Antibody replacements against an iron-only hydrogenase system regulator

The target is an iron-only hydrogenase system regulator from Bacillota, or possibly one domain of it. Its site consists of a helical face and the neighbouring strands and loops.

Target sequence: MAETVIMGIKIGHREEDALKVQKLLTEHGCIIKTRLGLHAAPEVANACSSIGLVLLEFFEDKADEIKKLEDELGKIESVSVSKMSL

Starting antibody Fv: VH: EVQLLESGGGLVQPGGSLRLSCAASGFTIDDYDMSWVRQAPGKGLEWVSSIYVEVGYSYYADSVKGRFTISRDNSKNTLYLQMNSLRAEDTAVYYCAREPGGKNAGGGGLDVWGQGTTVTVSS VL: QAVLTQPASLSASPGASASLTCTLRSGINVGDNLIYWYQQKPGSPPQYLLRYLSDSSKQQGSGVPSRFSGSKDASANAGILLISGLQSEDEADYYCMILDDIGWVFGGGTKLTVL

The two are predicted to dock like this:
């Protein structure tokens, strides 16, 4: 019974930081099983500021590359990262 | 079967506008990142714009920024490119293309392409 | 200075191998970048061939023959597409692509002729 790793990525209001996250997701795409984005739609009332949340599920036995991705994401100023194992 | 079909190209004068459409079938457009790529006659490929589902932003090549807008309508499963203030150098075949996303994260860069629609900007 | 540089043309004989290079601009390290490769035949849209980061992180496109492979030459700061056992249908334009800090960037393309 291999562990399932889930990662949450919270992105601040900086468009350039969001592209840095996108680049990392693309570069590590081979280990990512599922991606889900949660954020307010721009046309919604009170959508003057939005905070992006990205959820990742990884393939099994990728602990080293998951750690590398986590460390790289942590270097981005407005980005917060957290993971859990199930 | 996964397919993309572009439409809306044509002949337009400089300063004019066109809206390109890209109808997707065989997948839900909201599950994937999408891009527009163009190719001028006899020239190479040039990325135009991308819309990213997970991070929620759209990005543009400097050559089109402020003039072009990428968008989608999930109820119609269709990607759009609104092109304003058209110039002669915008003359090209415009392709829409799908990037791998969540359930196809391992598929590669731009893995599915449409046939293209031709835009000609001429006086 | 162009972000990605490819030779404009390359010729090779049927059955031989062709090595197509994609050189990254100074300041962008090939080792840190995933290199995508596309084939385009006249009158058709581009077709995804493969992507290569390292031998442990690479992917072949669906239906793409194994005679197409990717690698890197770190000393030249270049991605490489190797096509072995060349066939006449391999005559096409080949593009490399990376995701940079602005968006996707294509190389200028190489026209491969098989004679």
């Amino acid at each position: 019974m291999a562990e399932t790793v889930i990662m949450g990525i919270k992105i601040g209001h900086r468009e350039e930081d969001a592209l840095k996250v996108q680049k990392l997701l693309t570069e590590h795409g081979c280990i990512i099983k599922t991606r889900l984005g949660l954020h307010a739609a721009p046309e919604v009332a009170n959508a003057c500021s939005s905070i992006g949340l990205v959820l990742l599920e990884f393939f099994e036995d990728k602990a080293d590359e998951i750690k590398k991705l986590e460390d790289e994401l942590g270097k981005i100023e407005s980005v917060s990262v957290s993971k859990m194992s199930l | 079967e996964v397919q993309l079909l572009e439409s809306g190209g044509g002949l337009v004068q400089p300063g004019g506008s066109l809206r390109l459409s890209c109808a997707a079938s065989g997948f839900t457009i909201d599950d994937y990142d999408m891009s527009w790529v163009r190719q001028a006659p006899g020239k190479g490929l040039e990325w135009v714009s991308s819309i990213y589902v997970e991070v929620g932003y759209s990005y543009y090549a400097d050559s089109v920024k402020g003039r072009f807008t990428i968008s989608r309508d999930n109820s119609k499963n269709t990607l759009y490119l609104q092109m304003n203030s058209l110039r002669a150098e915008d003359t090209a075949v415009y392709y829409c293309a799908r990037e791998p996303g969540g359930k196809n994260a391992g598929g590669g860069g731009l893995d599915v392409w449409g046939q293209g629609t031709t835009v000609t900007v001429s006086s | 200075q162009a972000v990605l540089t490819q030779p404009a043309s390359l010729s090779a004989s049927p059955g031989a191998s062709a090595s197509l290079t994609c050189t990254l601009r100074s300041g962008i390290n090939v080792g840190d970048n995933l290199i995508y490769w596309y084939q385009q035949k006249p009158g058709s849209p581009p077709q995804y061939l493969l992507r290569y980061l390292s031998d442990s992180s690479k992917q072949q496109g669906s239906g793409v023959p194994s005679r197409f492979s990717g690698s890197k030459d770190a000393s030249a700061n270049a991605g490489i597409l190797l096509i072995s056992g060349l066939q006449s249908e391999d005559e096409a334009d080949y593009y490399c692509m990376i995701l940079d800090d602005i968006g996707w960037v294509f190389g200028g393309g190489t026209k491969l002729t098989v004679l």

Everything said here about structures and binding outcomes is computed, not measured. Antibody residues are labelled VH or VL, and numbering is sequential along each chain shown.

At the start, CDR-H2 supplies most of the interface. VH Tyr52, Val55, Tyr57 and Tyr59 cover the target helix from Glu15 to Gln22, while VH Glu54 lies against the strands. VL Leu99 and Leu34 meet target Lys23 and Glu27, respectively. This antibody is the first working design, and each variant is built on and compared with the working design of the moment.

The first variant has leucine in place of VH Gly107. It would seem that this leaves predicted affinity where it was. The glycine, in CDR-H3, has no stable contact, and the leucine only grazes target Thr26 and Cys30, probably burying too little surface to matter. Glycine stays.

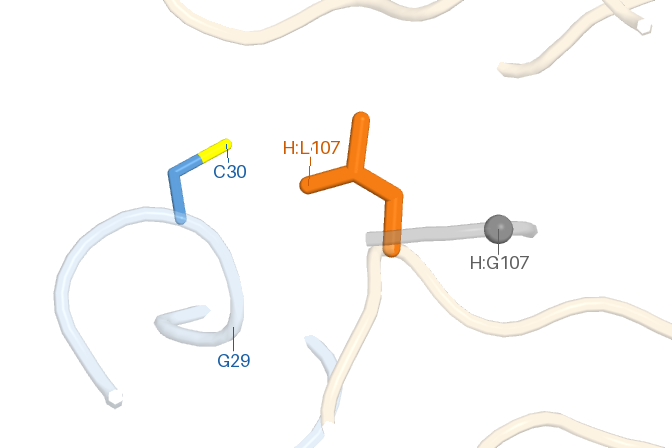
Leucine (new, orange) in place of VH Gly107 (old, gray) near target Gly29 and Cys30 (blue), with the old binder laid onto the new pose. Only one of the repeated predictions is pictured each time, with dashes for its possible hydrogen bonds; the discussion ignores those that don't recur across predictions.

With phenylalanine in place of VH Tyr59, the binder is predicted to match the working design. The tyrosine rests against target Glu15 and Leu19 and hydrogen-bonds to their backbone. Phenylalanine gives up those bonds but keeps both neighbours and adds target Ala18, which VH Val55 releases. The hydroxyl therefore looks dispensable, although tyrosine is retained.

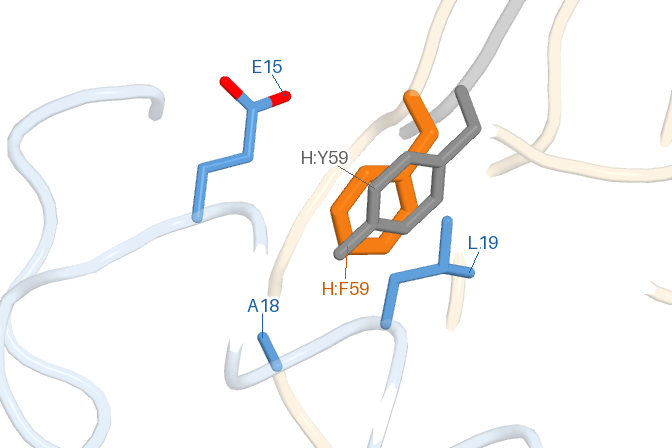
Phenylalanine in place of VH Tyr59, with target Glu15, Ala18 and Leu19.

Serine in place of VH Gly101, phenylalanine in place of VL Leu99, asparagine in place of VL Asp101 and serine in place of VL Gly103: a worse binder, by prediction. Beforehand, VL Leu99 leans on target Lys23, and the other three CDR3 residues only skim the surface. The variant cannot be placed reliably on the target, so contacts cannot identify the cause. The set is dropped.

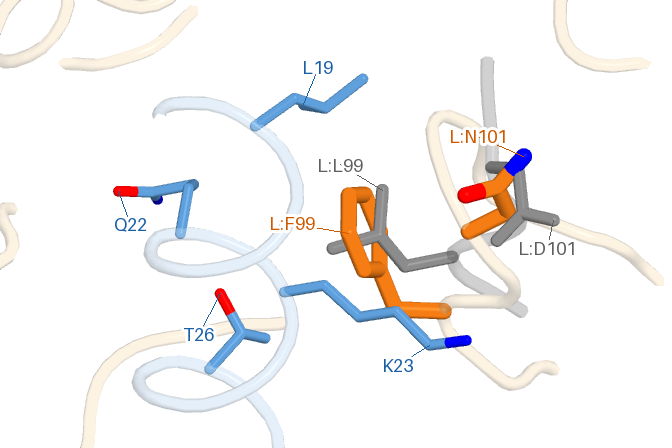
Phenylalanine in place of VL Leu99 and asparagine in place of VL Asp101, with target Leu19, Gln22, Lys23 and Thr26.

Phenylalanine in place of VH Tyr52, isoleucine in place of VH Val55 and glutamine in place of VH Gly106 come together, and the computed outcome is positive for binding. VH Phe52 keeps target Gln22 and adds Leu19. VH Ile55 keeps target Ile11 and Ala18 and trades Val21 for Gln22, while VH Gln106 remains peripheral. Elsewhere, VL Leu99 gains target Gln22 and VH Glu54 loses target Val54. A closer nonpolar fit to the helix may be responsible, though this variant isolates no single replacement. All three enter the working design.

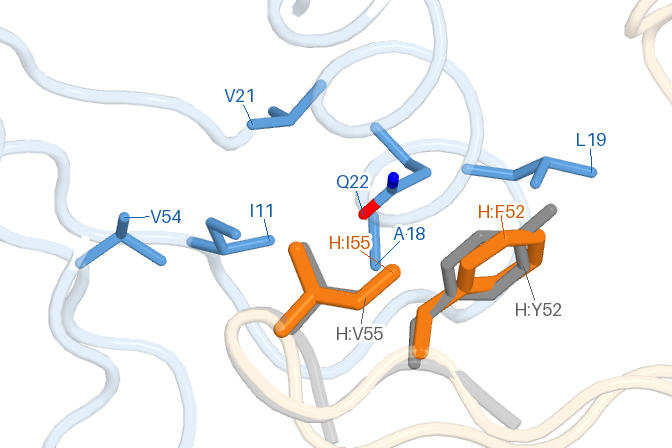
Isoleucine in place of VH Val55 and phenylalanine in place of VH Tyr52, with target Ile11, Ala18, Leu19, Val21 and Gln22.

For the variant with histidine in place of VL Asn33, phenylalanine in place of VL Leu99 and serine in place of VL Gly103, predicted binding deteriorates sharply. The hydrogen bond from VL Asn33 in CDR-L1 to target Lys23 disappears, and VH Phe52 loses target Leu19. There are gains too, as VL Phe99 reaches target Thr26 and VL Asp101 forms a salt bridge with target Lys23, but they apparently fail to compensate. None of the replacements is kept.

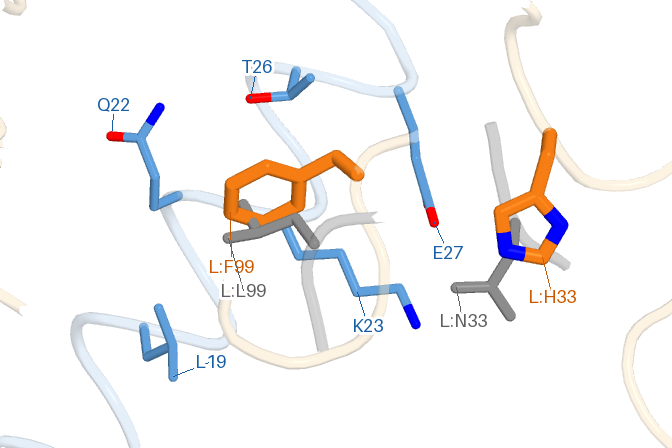
Phenylalanine in place of VL Leu99 and histidine in place of VL Asn33, with target Gln22, Lys23, Thr26 and Glu27.

Leucine in place of VH Gly107 returns, now beside VH Gln106, and would seem to leave predicted affinity unchanged. Here the glycine brushes target Arg35 and the leucine finds no lasting partner, which suggests that the position contributes little. Glycine again stays.

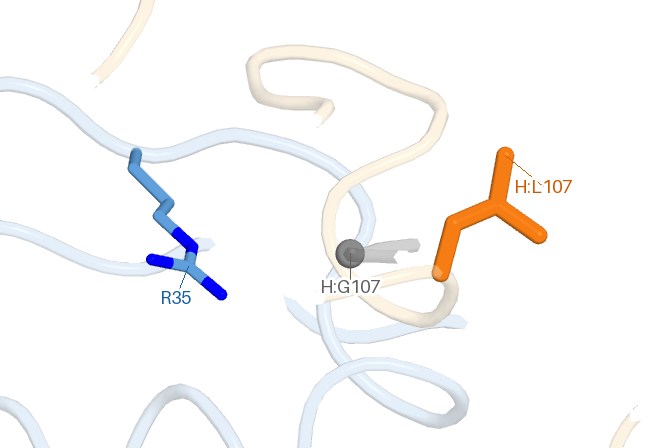
Leucine in place of VH Gly107, with target Arg35.

With threonine in place of VH Phe52, lysine in place of VH Tyr57 and glutamine in place of VH Lys103, the binder is predicted to fall far short of the working design. Two rings are removed, one covering target Leu19 and Gln22, the other target Glu15 and Ala18. Losing those broad surfaces is a plausible cause, but the variant has no dependable modelled position in which to check. It is discarded.

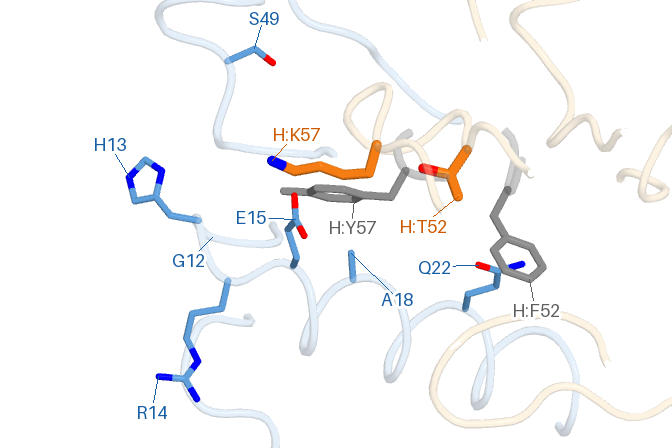
Lysine in place of VH Tyr57 and threonine in place of VH Phe52, with target residues including Glu15, Ala18 and Gln22.

Leucine in place of VH Tyr59: a much worse binder in the prediction. Leucine still touches target Leu19 but loses Glu15 and the backbone hydrogen bonds, and VH Phe52 slips off target Leu19. Since phenylalanine manages without those bonds, the likely requirement is a flat aromatic ring, which a branched side chain cannot imitate. Tyrosine stays.

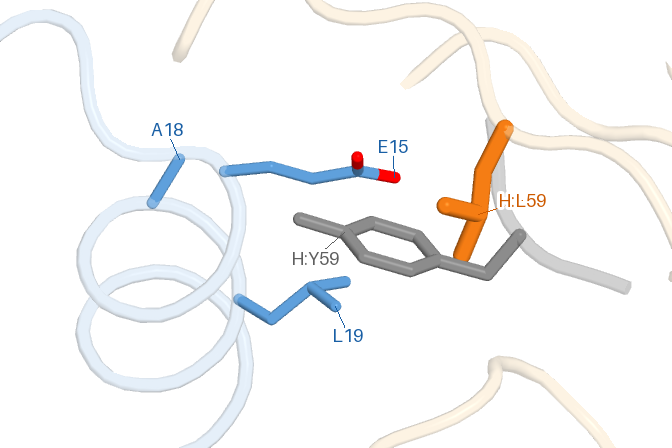
Leucine in place of VH Tyr59, with target Glu15, Ala18 and Leu19.

For isoleucine in place of VH Glu54, the computed outcome is positive for binding. The glutamate lies against target Arg35 without forming a salt bridge. Isoleucine keeps that contact and the backbone hydrogen bond to target His39, and adds target Leu36 and Val54, although VH Ile55 loses target Ile11. Despite its arginine, this strand patch seems to prefer a hydrophobic partner. Isoleucine joins the working design.

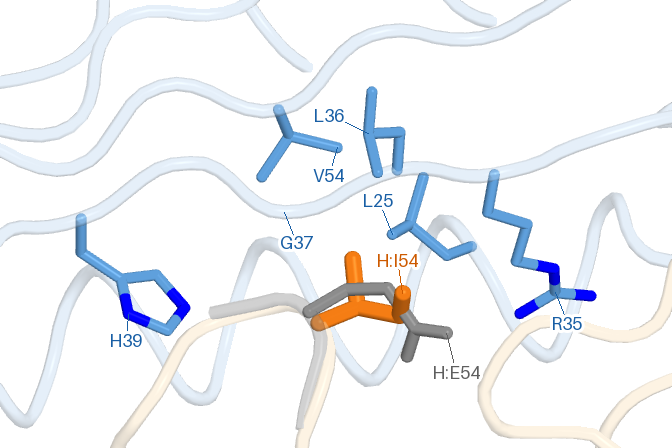
Isoleucine in place of VH Glu54, with target Arg35, Leu36, His39 and Val54.

For the variant with aspartate in place of VH Glu99, glutamine in place of VH Lys103, leucine in place of VL Asp101 and threonine in place of VL Ile102, binding is expected to improve. VL Asp101 in CDR-L3 only skims target Leu19, whereas the leucine settles against target Lys20 and Lys23, whose long hydrocarbon stems can suit a nonpolar neighbour. The other three touch the target faintly or not at all. The leucine is the most visible change, but its contribution is not isolated. All four are carried forward.

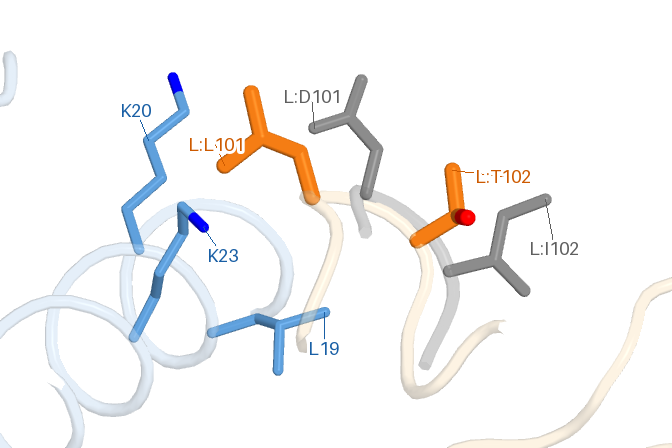
Leucine in place of VL Asp101 and threonine in place of VL Ile102, with target Leu19, Lys20 and Lys23.

It would seem that glutamate in place of VH Gln103 leaves modelled affinity where it was. Both side chains merely graze target Arg35, and no salt bridge forms, so a nearby opposite charge appears insufficient by itself. Glutamine stays.

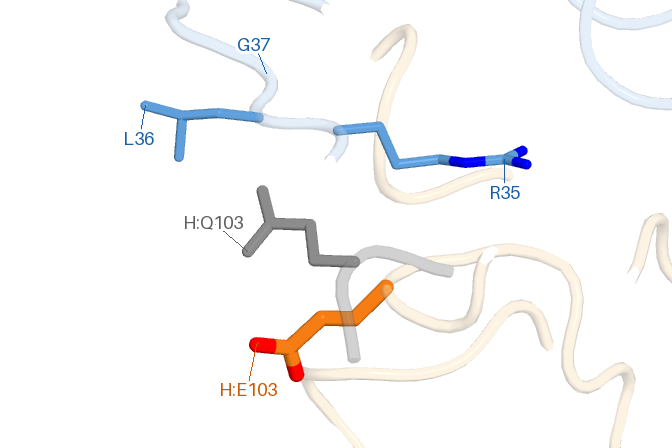
Glutamate in place of VH Gln103, with target Arg35, Leu36 and Gly37.

With histidine in place of VL Leu99, the binder is predicted to underperform the working design. Histidine preserves the contact and backbone hydrogen bond with target Lys23 but exchanges target Gln22 for Leu19. A polar ring may fit this stretch of helix less well than leucine, which is retained.

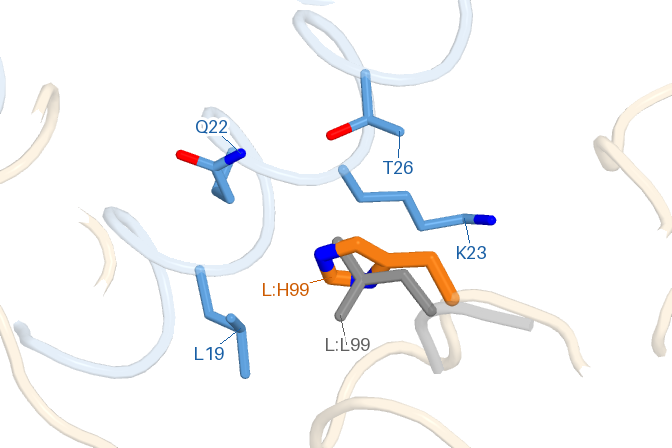
Histidine in place of VL Leu99, with target Leu19, Gln22, Lys23 and Thr26.

Tyrosine in place of VH Phe52, aspartate in place of VH Ile54, lysine in place of VH Gln103 and phenylalanine in place of VL Leu99: a far worse binder, as modelled. VH Asp54 gains a salt bridge to target Arg35 and a hydrogen bond to the backbone of target Gly37, but abandons target Leu36 and Val54. VH Lys103 brings a like charge close to that arginine, and VH Gly56 loses its hydrogen bond to target His39. VL Phe99 reaches target Thr26 as VL Leu34 leaves it. The new polar bonds probably cannot repay the lost hydrophobic contact and added repulsion. The set is rejected.

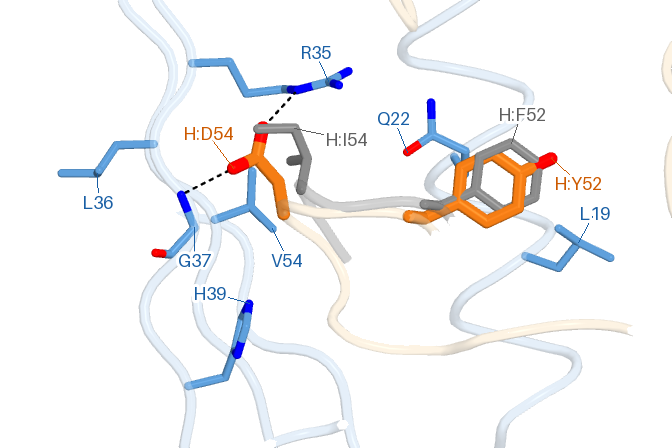
Aspartate in place of VH Ile54 and tyrosine in place of VH Phe52, with target Leu19, Gln22, Arg35, Leu36, Gly37 and Val54.

Glutamate in place of VH Ile54 is computed alone, and the outcome is negative for binding. This reversion keeps target Arg35 but loses Leu36, Val54 and the backbone hydrogen bonds to His39. A new hydrogen bond from VH Asp33 to target Gln22 seems not to compensate. The result supports a hydrophobic preference at VH position 54, and isoleucine stays.

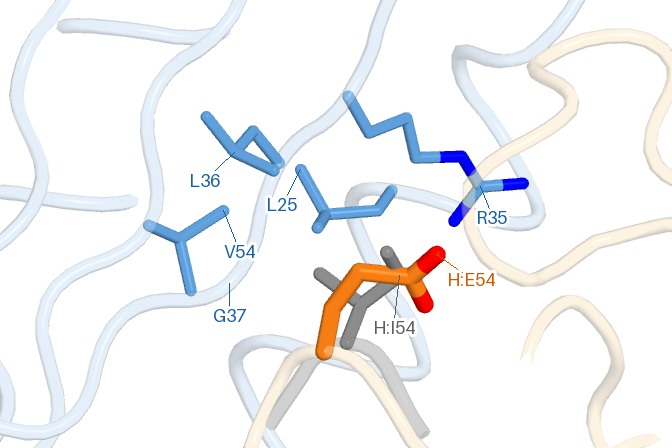
Glutamate in place of VH Ile54, with target Leu25, Arg35, Leu36, Gly37 and Val54.

For the variant with tyrosine in place of VH Phe52, predicted binding deteriorates. Both rings meet target Leu19 and Gln22, so the contacts do not explain the difference, though partly burying a hydroxyl may carry a cost. This single reversion suggests that phenylalanine contributes to the earlier grouped gain, and it is kept.

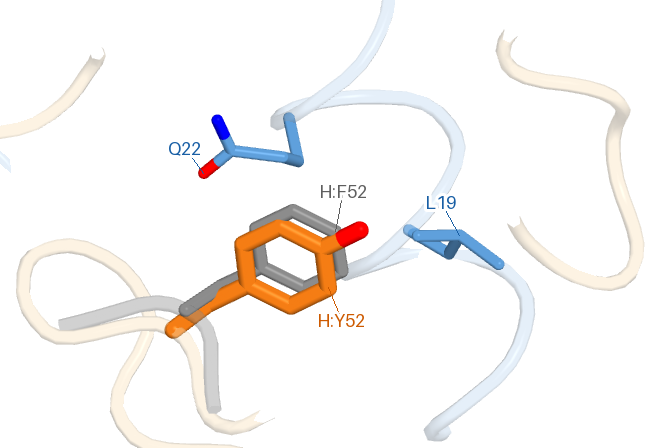
Tyrosine in place of VH Phe52, with target Leu19 and Gln22.

It would seem that serine in place of VH Asp33, with leucine in place of both VH Ile55 and VH Tyr59, leaves predicted affinity much lower. VH Ser33 loses a faint touch on target Gln22, VH Leu55 misses target Ile11, and VH Leu59 cannot hydrogen-bond to the helix. Nearby, VH Ile54 loses target Leu36 and His39, and VH Tyr57 loses target Glu15. VH Leu59 is already costly alone, so the other two are hard to judge. None is kept.

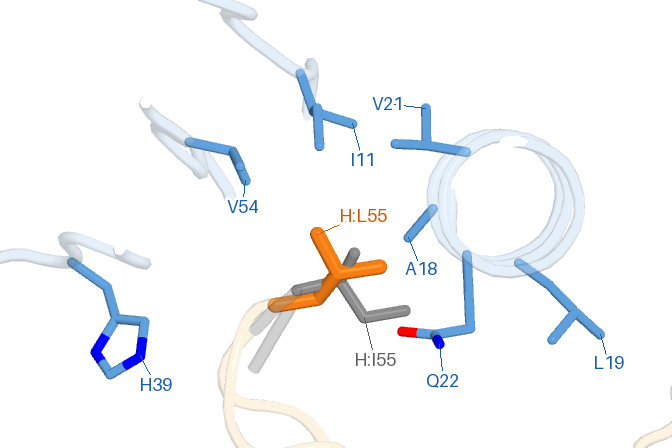
Leucine in place of VH Ile55, with target Ile11, Ala18, Gln22 and His39.

With methionine in place of VH Ile55, asparagine in place of VL Asp32, methionine in place of VL Ser57 and lysine in place of VL Thr102, the binder is predicted to underperform the working design by a wide margin. The three VL positions keep their contacts. VH Met55 trades target Ile11 for Val21 and Val54, and VH Ile54 and Gly56 lose their backbone hydrogen bonds to target His39. The longer side chain may displace CDR-H2, though it is not tested alone. The working design stands.

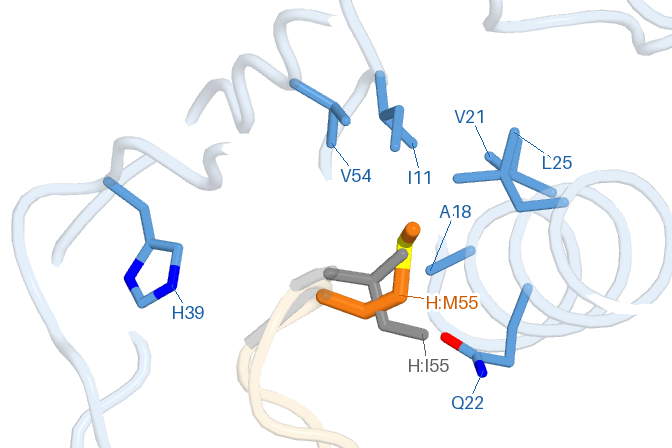
Methionine in place of VH Ile55, with target Ile11, Ala18, Val21, Gln22, His39 and Val54.

The best design overall carries VH Phe52, Ile54, Ile55, Asp99, Gln103 and Gln106, with VL Leu101 and Thr102. It is predicted to bind far better than the starting antibody, and its interface is modelled with moderate confidence.

Final design: VH: EVQLLESGGGLVQPGGSLRLSCAASGFTIDDYDMSWVRQAPGKGLEWVSSIFVIIGYSYYADSVKGRFTISRDNSKNTLYLQMNSLRAEDTAVYYCARDPGGQNAQGGGLDVWGQGTTVTVSS VL: QAVLTQPASLSASPGASASLTCTLRSGINVGDNLIYWYQQKPGSPPQYLLRYLSDSSKQQGSGVPSRFSGSKDASANAGILLISGLQSEDEADYYCMILDLTGWVFGGGTKLTVL

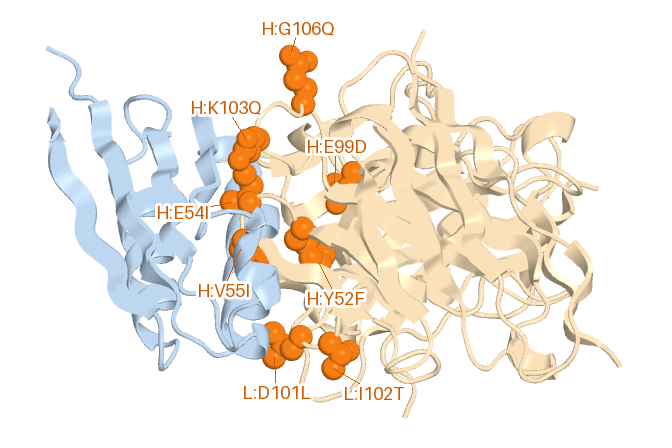
The whole final complex, with the target pale blue, the binder pale orange and side chains that differ from the start as orange spheres.

Against this target, the predictions favor a largely nonpolar CDR-H2 spanning the helix and strands. On the helix, they favor phenylalanine over tyrosine at VH 52 and an aromatic ring at VH 59, with VH Tyr57 retained alongside. On the strands, they favor isoleucine at VH 54, with the loop backbone hydrogen-bonded to target His39. Isoleucine also appears to suit VH 55, though only grouped replacements support this. Around target Lys23, the favored arrangement is VL Leu99 and, less certainly, a hydrogen-bonding VL Asn33 and a nonpolar VL Leu101.

The predictions disfavor an acidic residue at VH 54, leucine at VH 59 and histidine at VL 99, and every variant with phenylalanine at VL 99 also fares worse. Leucine at VH 107 and glutamate at VH 103 bring no expected gain. Overall, they favor close nonpolar contact and preserved backbone hydrogen bonds over added salt bridges.